A lone glycine, with no side chain to fill the space above it, marked the helical binding site on the target, a carboxymuconolactone decarboxylase-like domain-containing protein from the PVC group. The binder was a 93-residue miniprotein. All structures and binding effects described here came from a prediction model, not from experiments.

Target sequence: MEAAEFASAKALDATREGPELADRERHLIGIAVTATRGCQICTGSRIERALQAGIPYESVRAAIDLTAAVNAGVTLRTAISGAEQYNIDKLCTGNECKA

Starting binder sequence: SIDFDKLSEEELIKYAAAALKALVAAQQGDSDIDIDEEYESIDEDSEEDEEYIEFAEALAKTFKKLLGPDMSDKNALKLLALIVKAQAEEAIS

Predicted structure:
């Protein structure tokens, strides 16, 4: 019983990591780059290859969500910095800076 | 060059922050950016750099949640840093 529990734990650890870490990183980084570039065909192909290599679907989703969050955050920081450079708050009178 | 396997969790967050800062700069048209040099110059006492560190920390929190038990915290942070670096390099190129 104890030996079976150790075997289960070791099998779970191996399943948790899946393919070699470097290969998983290469696949997920590749997906992030092609998605950022906006290449639908490239991204679809890389997702397929990642799943065929044994990368969990959840990991692929996580990498894509991270990529999107990075892009969204950079967009917001661009708007904040641009507004500061043009002193947009000085154009406001109450709620009238909504132009 | 930076050996990501030797970076602590805190250092991986700082690298991601430097990569985010480089990505923003690249989108402003700056093509003379070295992310490794940005990482080495990150100043935690700088208000601007602290904002990028907070941004990287928020990304890390969400990313670790989405990965769940799939990856250790250290490996998740390494992957975060590598993904942000790759996005920044794409923007610089």
């Amino acid at each position: 019983m104890e030996a079976a529990e150790f075997a289960s734990a070791k099998a779970l650890d191996a399943t948790r990591e899946g393919p070699e870490l470097a290969d998983r990183e290469r696949h997920l980084i590749g997906i992030a780059v092609t998605a950022t570039r906006g290449c639908q065909i490239c991204t679809g192909s890389r997702i397929e290859r990642a799943l065929q290599a044994g990368i969990p679907y959840e990991s692929v989703r996580a990498a894509i969500d991270l990529t999107a969050a990075v892009n969204a955050g950079v967009t917001l920081r661009t708007a904040i910095s641009g507004a500061e450079q043009y002193n947009i708050d000085k154009l406001c009178t109450g709620n009238e800076c909504k132009a | 060059s930076i050996d990501f396997d030797k970076l602590s969790e805190e250092e991986l967050i700082k690298y991601a922050a430097a990569a985010l800062k480089a990505l923003v700069a690249a989108q402003q048209g700056d093509s003379d950016i070295d992310i490794d040099e940005e990482y080495e110059s990150i100043d935690e006492d700088s208000e601007e750099d602290e904002e990028y560190i907070e941004f990287a920390e928020a990304l890390a929190k969400t990313f670790k949640k989405l990965l769940g038990p799939d990856m250790s915290d250290k490996n998740a942070l390494k992957l975060l840093a590598l993904i942000v670096k790759a996005q920044a390099e794409e923007a610089i190129s």

Around that glycine, G73, lay the target's A69, V70, V74 and R77, which met helices 1 and 3 of the starting binder. The binder's helix 4 ran across the target's I29 and L66, with salt bridges to E25 and R37. Each candidate was made from, and compared with, the best design so far, called the parent.

## Candidate 1: position 86

The variant with A to V at position 86 was set against the parent, and its predicted binding was far inferior. In helix 4, the alanine had only grazed the target's I29 and V33. With valine, no reliable complex emerged, suggesting too little room for a branched side chain, which also suits a helix less well.

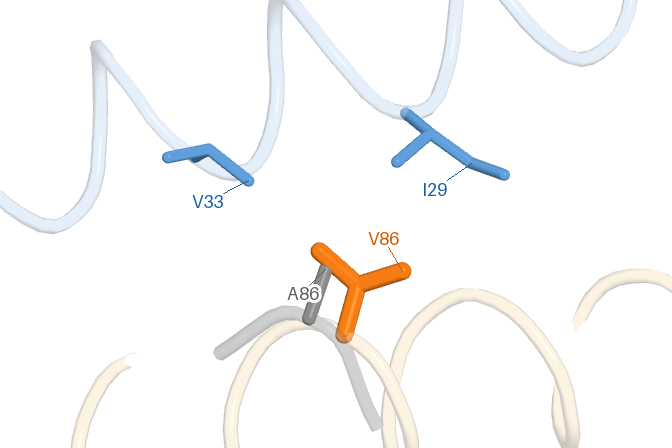
A to V at binder position 86 beside target I29 and V33, with the old side chain gray, the new one orange and target residues blue. These views use one predicted model apiece and draw its polar contacts as dashes; the text goes by what most predictions agree on, which may be fewer bonds.

## Candidate 2: position 90

The variant with E to M at position 90 was predicted to engage the target about as strongly as the parent did. The glutamate, late in helix 4, had formed a salt bridge with the target's R37, whereas methionine lay against V33, T36 and R37. Nonpolar contact may have compensated for the lost charge pair. The parent was kept.

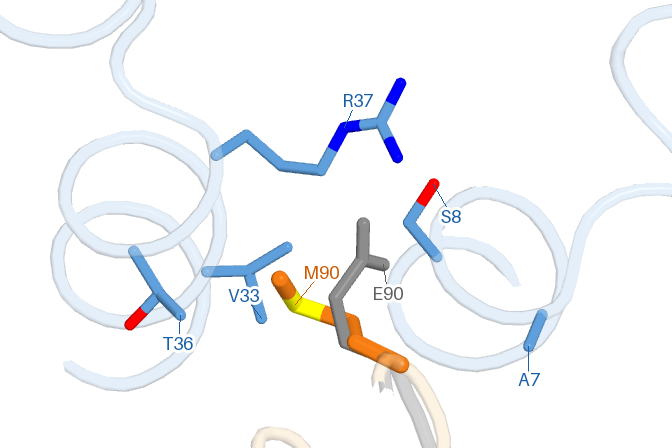
E to M at binder position 90 near target V33, T36 and R37, with the old binder laid onto the new pose.

## Candidate 3: position 55

With F to W at position 55, the modelled complex was likely tighter than the parent's. The phenylalanine in helix 3 had covered the target's G73 and R77, and tryptophan extended to V74 as well. Its broader ring probably made better use of the space over the glycine. The binder's Q27 replaced V24 against target V74, and binder L59 lost contact with target A69. This candidate became the parent.

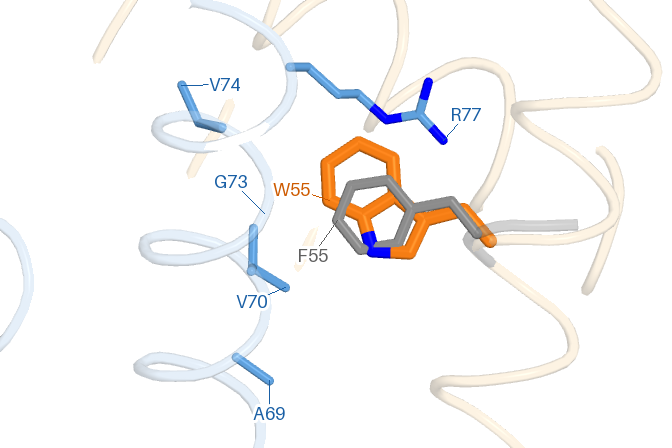
F to W at binder position 55 among target V70, G73, V74 and R77.

## Candidate 4: position 90

In the computational screen, E to K at position 90 was predicted to weaken binding greatly. The glutamate had touched the target's V33 and paired with R37, but the lysine variant could not be placed with confidence. Since neutral methionine had been tolerated, repulsion from the arginine was a likelier cause than loss of the salt bridge alone.

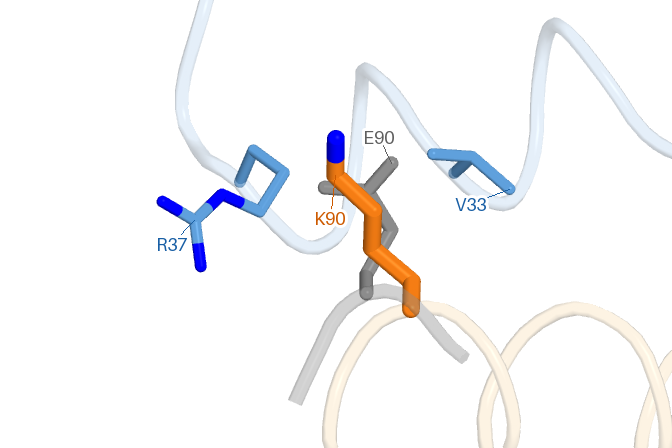
E to K at binder position 90 beside target V33 and R37.

## Candidate 5: position 52

Set against the parent, the variant with Y to Q at position 52 had inferior predicted binding. The tyrosine in helix 3 had rested against the target's R77, which glutamine scarcely reached. An aromatic ring offers arginine a broad face to lie on, and the flexible amide was apparently a poor replacement.

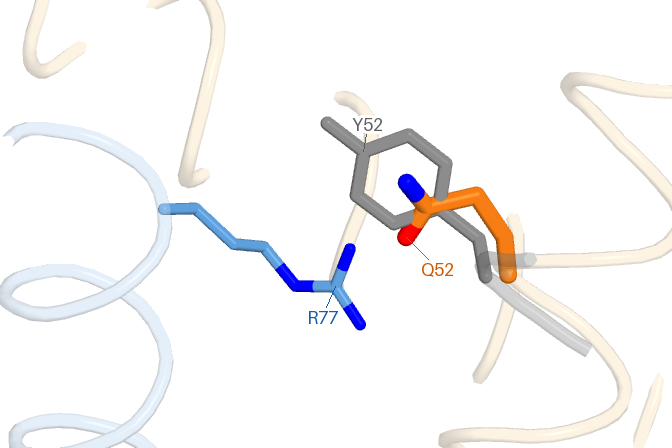
Y to Q at binder position 52 beside target R77.

## Candidate 6: positions 52 and 63

The variant with Y to F at position 52 and F to Y at position 63 was expected to engage the target about as strongly as the parent did. F52 stayed against the target's R77, suggesting that the ring mattered more than the hydroxyl. Further along helix 3, Y63 kept the phenylalanine's contacts with target A62 and L66 and added D65 and A69. The binder's own L66 shifted from target A62 and D65 toward E58 and S59. The rearrangement brought no net gain, and the parent stayed.

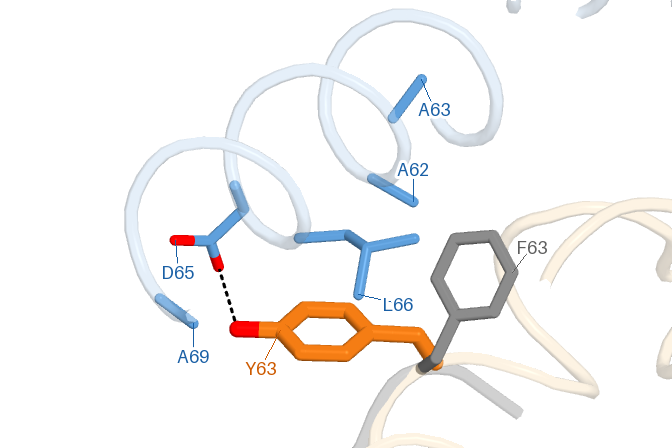
F to Y at binder position 63 near target A62, D65, L66 and A69.

## Candidate 7: positions 82 and 83

With L to K at position 82 and I to M at position 83, the modelled complex was likely looser than the parent's. Both helix 4 residues kept their target neighbors, E25 and I29 for position 82, and I29, A63 and L66 for position 83. K82 formed a salt bridge with target E25, but the binder's K78 lost its own, so that charge pair merely moved. A new salt bridge from binder D70 to target R24 did not offset the change. The contacts did not reveal which substitution was responsible.

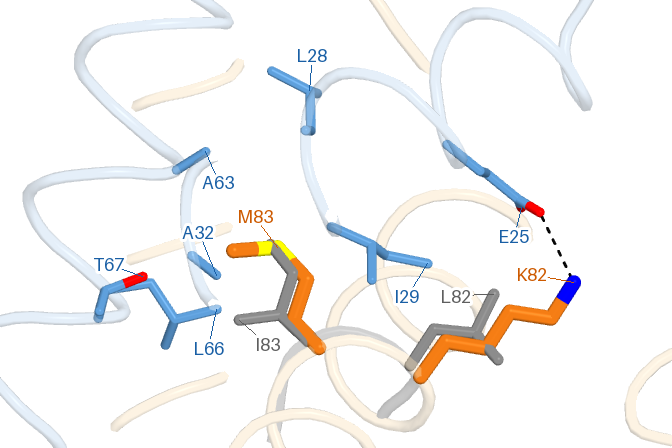
L to K at binder position 82 and I to M at position 83 near target E25, I29, A63 and L66.

## Candidate 8: positions 33 and 55

Together, I to G at position 33 and W to L at position 55 were predicted to weaken binding sharply. The loop isoleucine had made no lasting target contact, while the tryptophan had spanned the target's G73, V74 and R77. The variant yielded no dependable structure of the complex. Losing the large ring was a plausible cause, although glycine might also have loosened the binder's fold.

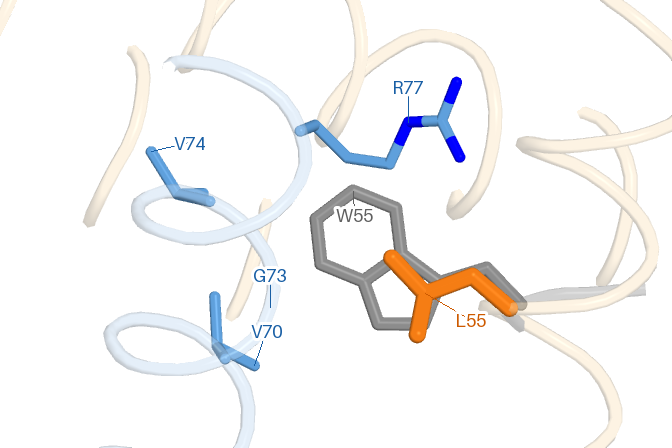
W to L at binder position 55 near target G73, V74 and R77.

## Candidate 9: positions 63 and 82

The variant with F to L at position 63 and L to H at position 82 proved far inferior to the parent in predicted binding. F63 had lain on the target's A62 and L66, and L82 on E25 and I29. The new binder's placement was uncertain. A smaller side chain at one position or a more polar one at the other could have disrupted the packing.

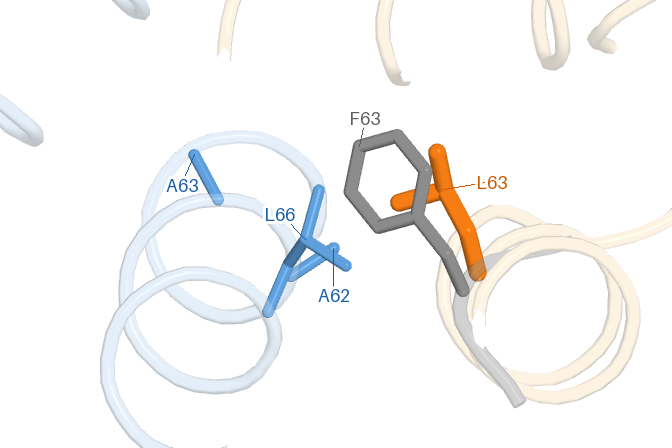
F to L at binder position 63 near target A62, A63 and L66.

## Candidate 10: position 55

The variant with W to Y at position 55 was predicted to engage the target less strongly than the parent did. Tyrosine stayed over the target's G73 and hydrogen-bonded to the backbone of A69, but gave up V74 and R77, which the binder's V24 now touched. Like the phenylalanine comparison, this suggested that broad ring coverage mattered here, evidently more than an added hydrogen bond.

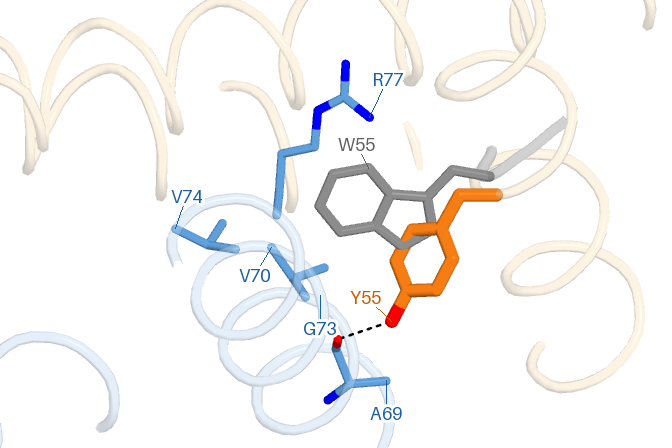
W to Y at binder position 55 near target A69, G73, V74 and R77.

## Candidate 11: positions 86 and 87

With A to P at position 86 and Q to M at position 87, the modelled complex was likely much looser than the parent's. Proline pressed against the target's I29, while the binder's L82 and I83 lost contact with it. Methionine retained the glutamine's packing against target T67 and V70, but not its hydrogen bonds to T36 and N71. Proline lacks a backbone hydrogen-bond donor and may have distorted helix 4, though this pair alone could not establish that.

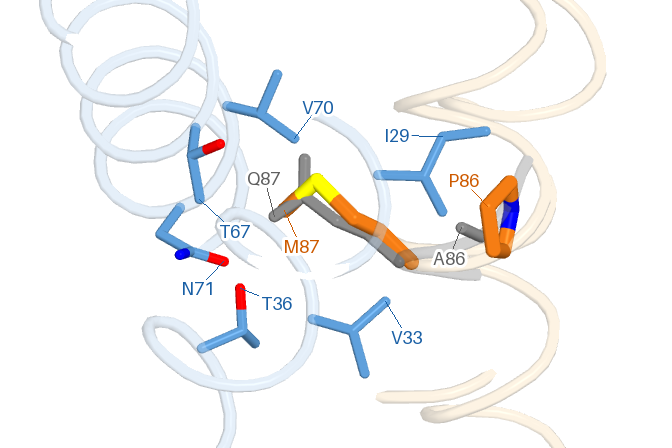
A to P at binder position 86 and Q to M at position 87 near target I29, T36, T67, V70 and N71.

## Candidate 12: positions 28 and 87

In the screen, Q to N at position 28 with Q to M at position 87 was predicted to strengthen binding. In helix 1, N28 just brushed the target's T78, where glutamine had made no steady contact. M87 again lay on target T67 and V70 without the hydrogen bonds, and the binder's W55 also reached V70. A more continuous nonpolar patch may have helped, but neither substitution was tested alone. The result also pointed to proline as the previous candidate's likely problem. Both substitutions were carried into the new parent.

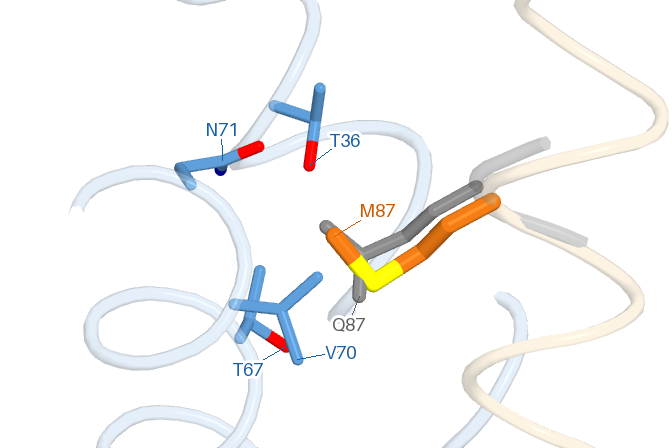
Q to M at binder position 87 near target T36, T67, V70 and N71.

## Candidate 13: position 38

Compared with the parent, the variant with E to I at position 38 was essentially indistinguishable in predicted binding. Neither side chain at this helix 2 position made lasting contact with the target, which probably explained the indifference. The substitution was not retained.

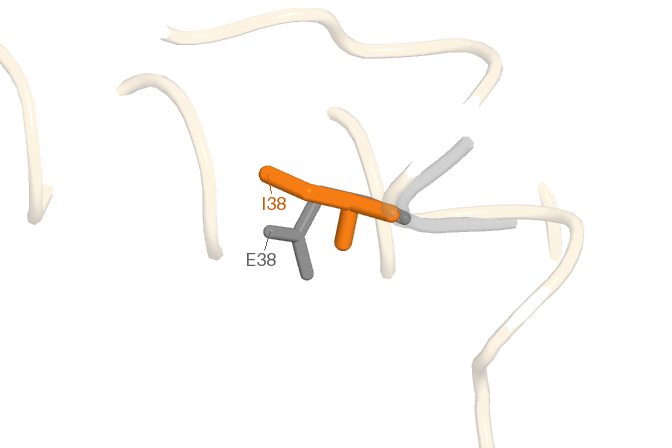
E to I at binder position 38, with no target residue close enough to draw.

## Candidate 14: position 83

The variant with I to K at position 83 was expected to engage the target far less strongly than the parent did. Isoleucine had sat against the target's I29 and L66, and with lysine no credible binding arrangement was found. Burying a charge between these nonpolar side chains would probably have been costly.

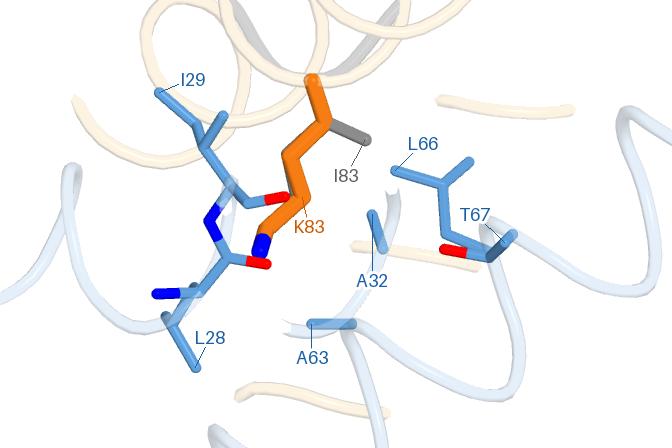
I to K at binder position 83 near target I29, A32 and L66, with the variant laid onto the earlier design's pose.

## Candidate 15: positions 55 and 78

With W to V at position 55 and K to H at position 78, the modelled complex was likely far looser than the parent's. Valine held none of the tryptophan's contacts with target V70, G73, V74 and R77. In helix 4, histidine exchanged the lysine's salt bridge to target E25 for a hydrogen bond, and the binder's I83 lost target I29. The missing ring fitted the earlier pattern at position 55, but either substitution could have contributed.

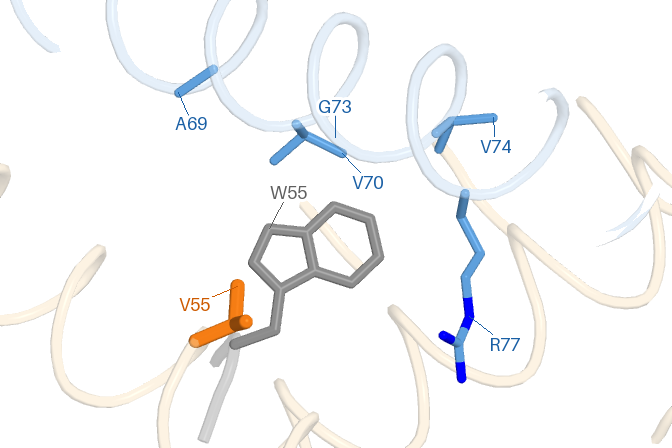
W to V at binder position 55 near target V70, G73, V74 and R77.

## Candidate 16: positions 50 and 80

Combining E to K at position 50 with L to F at position 80 was predicted to leave binding about unchanged. Position 50, in helix 3, stayed clear of the target with either charge. In helix 4, phenylalanine met the target's L66 as leucine had, suggesting room for either nonpolar side chain. The parent was kept.

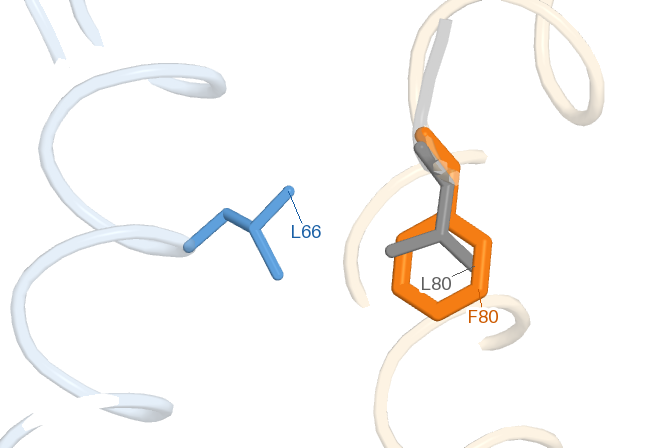
L to F at binder position 80 beside target L66.

## Candidate 17: position 27

The variant with Q to K at position 27 closely matched the parent in predicted binding. Both helix 1 side chains leaned on the target's V74, probably through the methylene groups they share rather than their differing tips. The substitution was not carried forward.

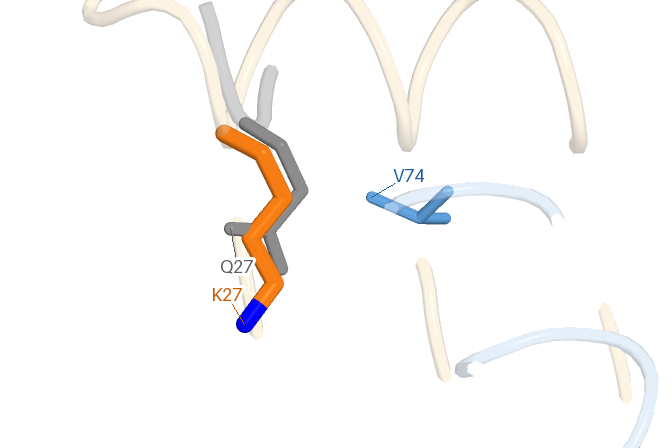
Q to K at binder position 27 beside target V74.

## Candidate 18: positions 20 and 86

The variant with L to I at position 20 and A to L at position 86 was predicted to engage the target much less strongly than the parent did. L20, in helix 1, had rested on the target's V70, while A86 had lightly touched I29 and V33. The variant's position on the target was unresolved. Crowding at position 86 would echo the valine result, although a contribution from I20 could not be excluded.

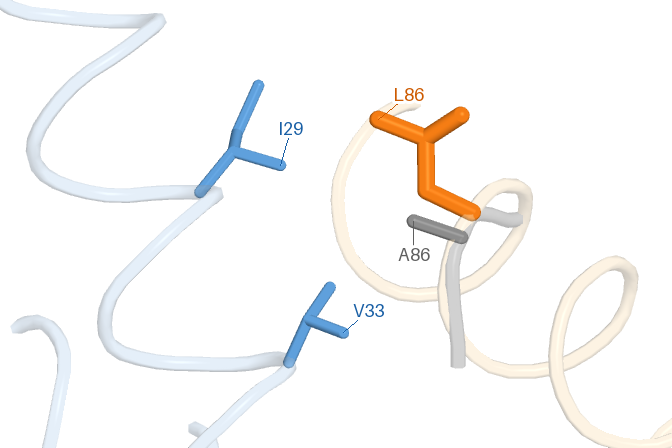
A to L at binder position 86 beside target I29 and V33.

## What the predictions favored

The best design was candidate 12, carrying F to W at position 55, Q to N at position 28 and Q to M at position 87. Its interface was modelled with confidence, and its predicted binding was far better than the starting binder's.

Final binder sequence: SIDFDKLSEEELIKYAAAALKALVAAQNGDSDIDIDEEYESIDEDSEEDEEYIEWAEALAKTFKKLLGPDMSDKNALKLLALIVKAMAEEAIS

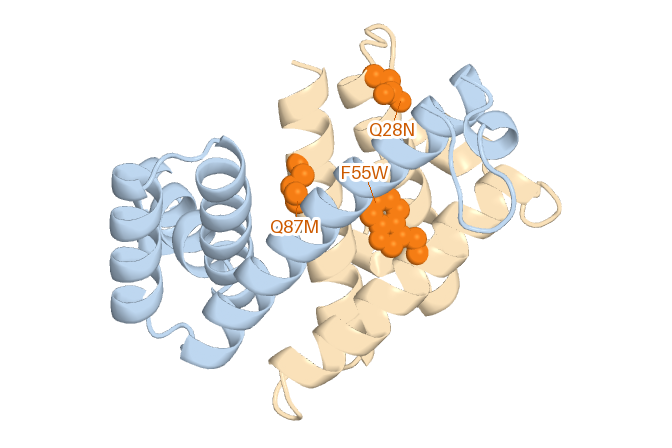
The whole final complex, with the target pale blue, the binder pale orange and the side chains that differ from the start as orange spheres.

The predictions favored a largely nonpolar interface carried by binder helices 3 and 4, with L20 and L23 of helix 1 against target V70 and V74. Tryptophan was the preferred residue at binder position 55, covering the target's G73 and its neighbors, with an aromatic ring at position 52 against target R77. Binder F63, L80 and I83 gathered around target L66, while L82 and I83 covered target I29. Methionine at position 87, alongside N28, suited target T67 and V70 despite giving up hydrogen bonds. At the edges, binder K78 paired with target E25, and position 90 accepted glutamate or methionine beside target R37.

The predictions argued against smaller side chains at binder position 55, glutamine at position 52, and lysine at position 83 or 90. They also favored keeping alanine at position 86, since every candidate with a larger residue there fared far worse, although only valine was tested alone.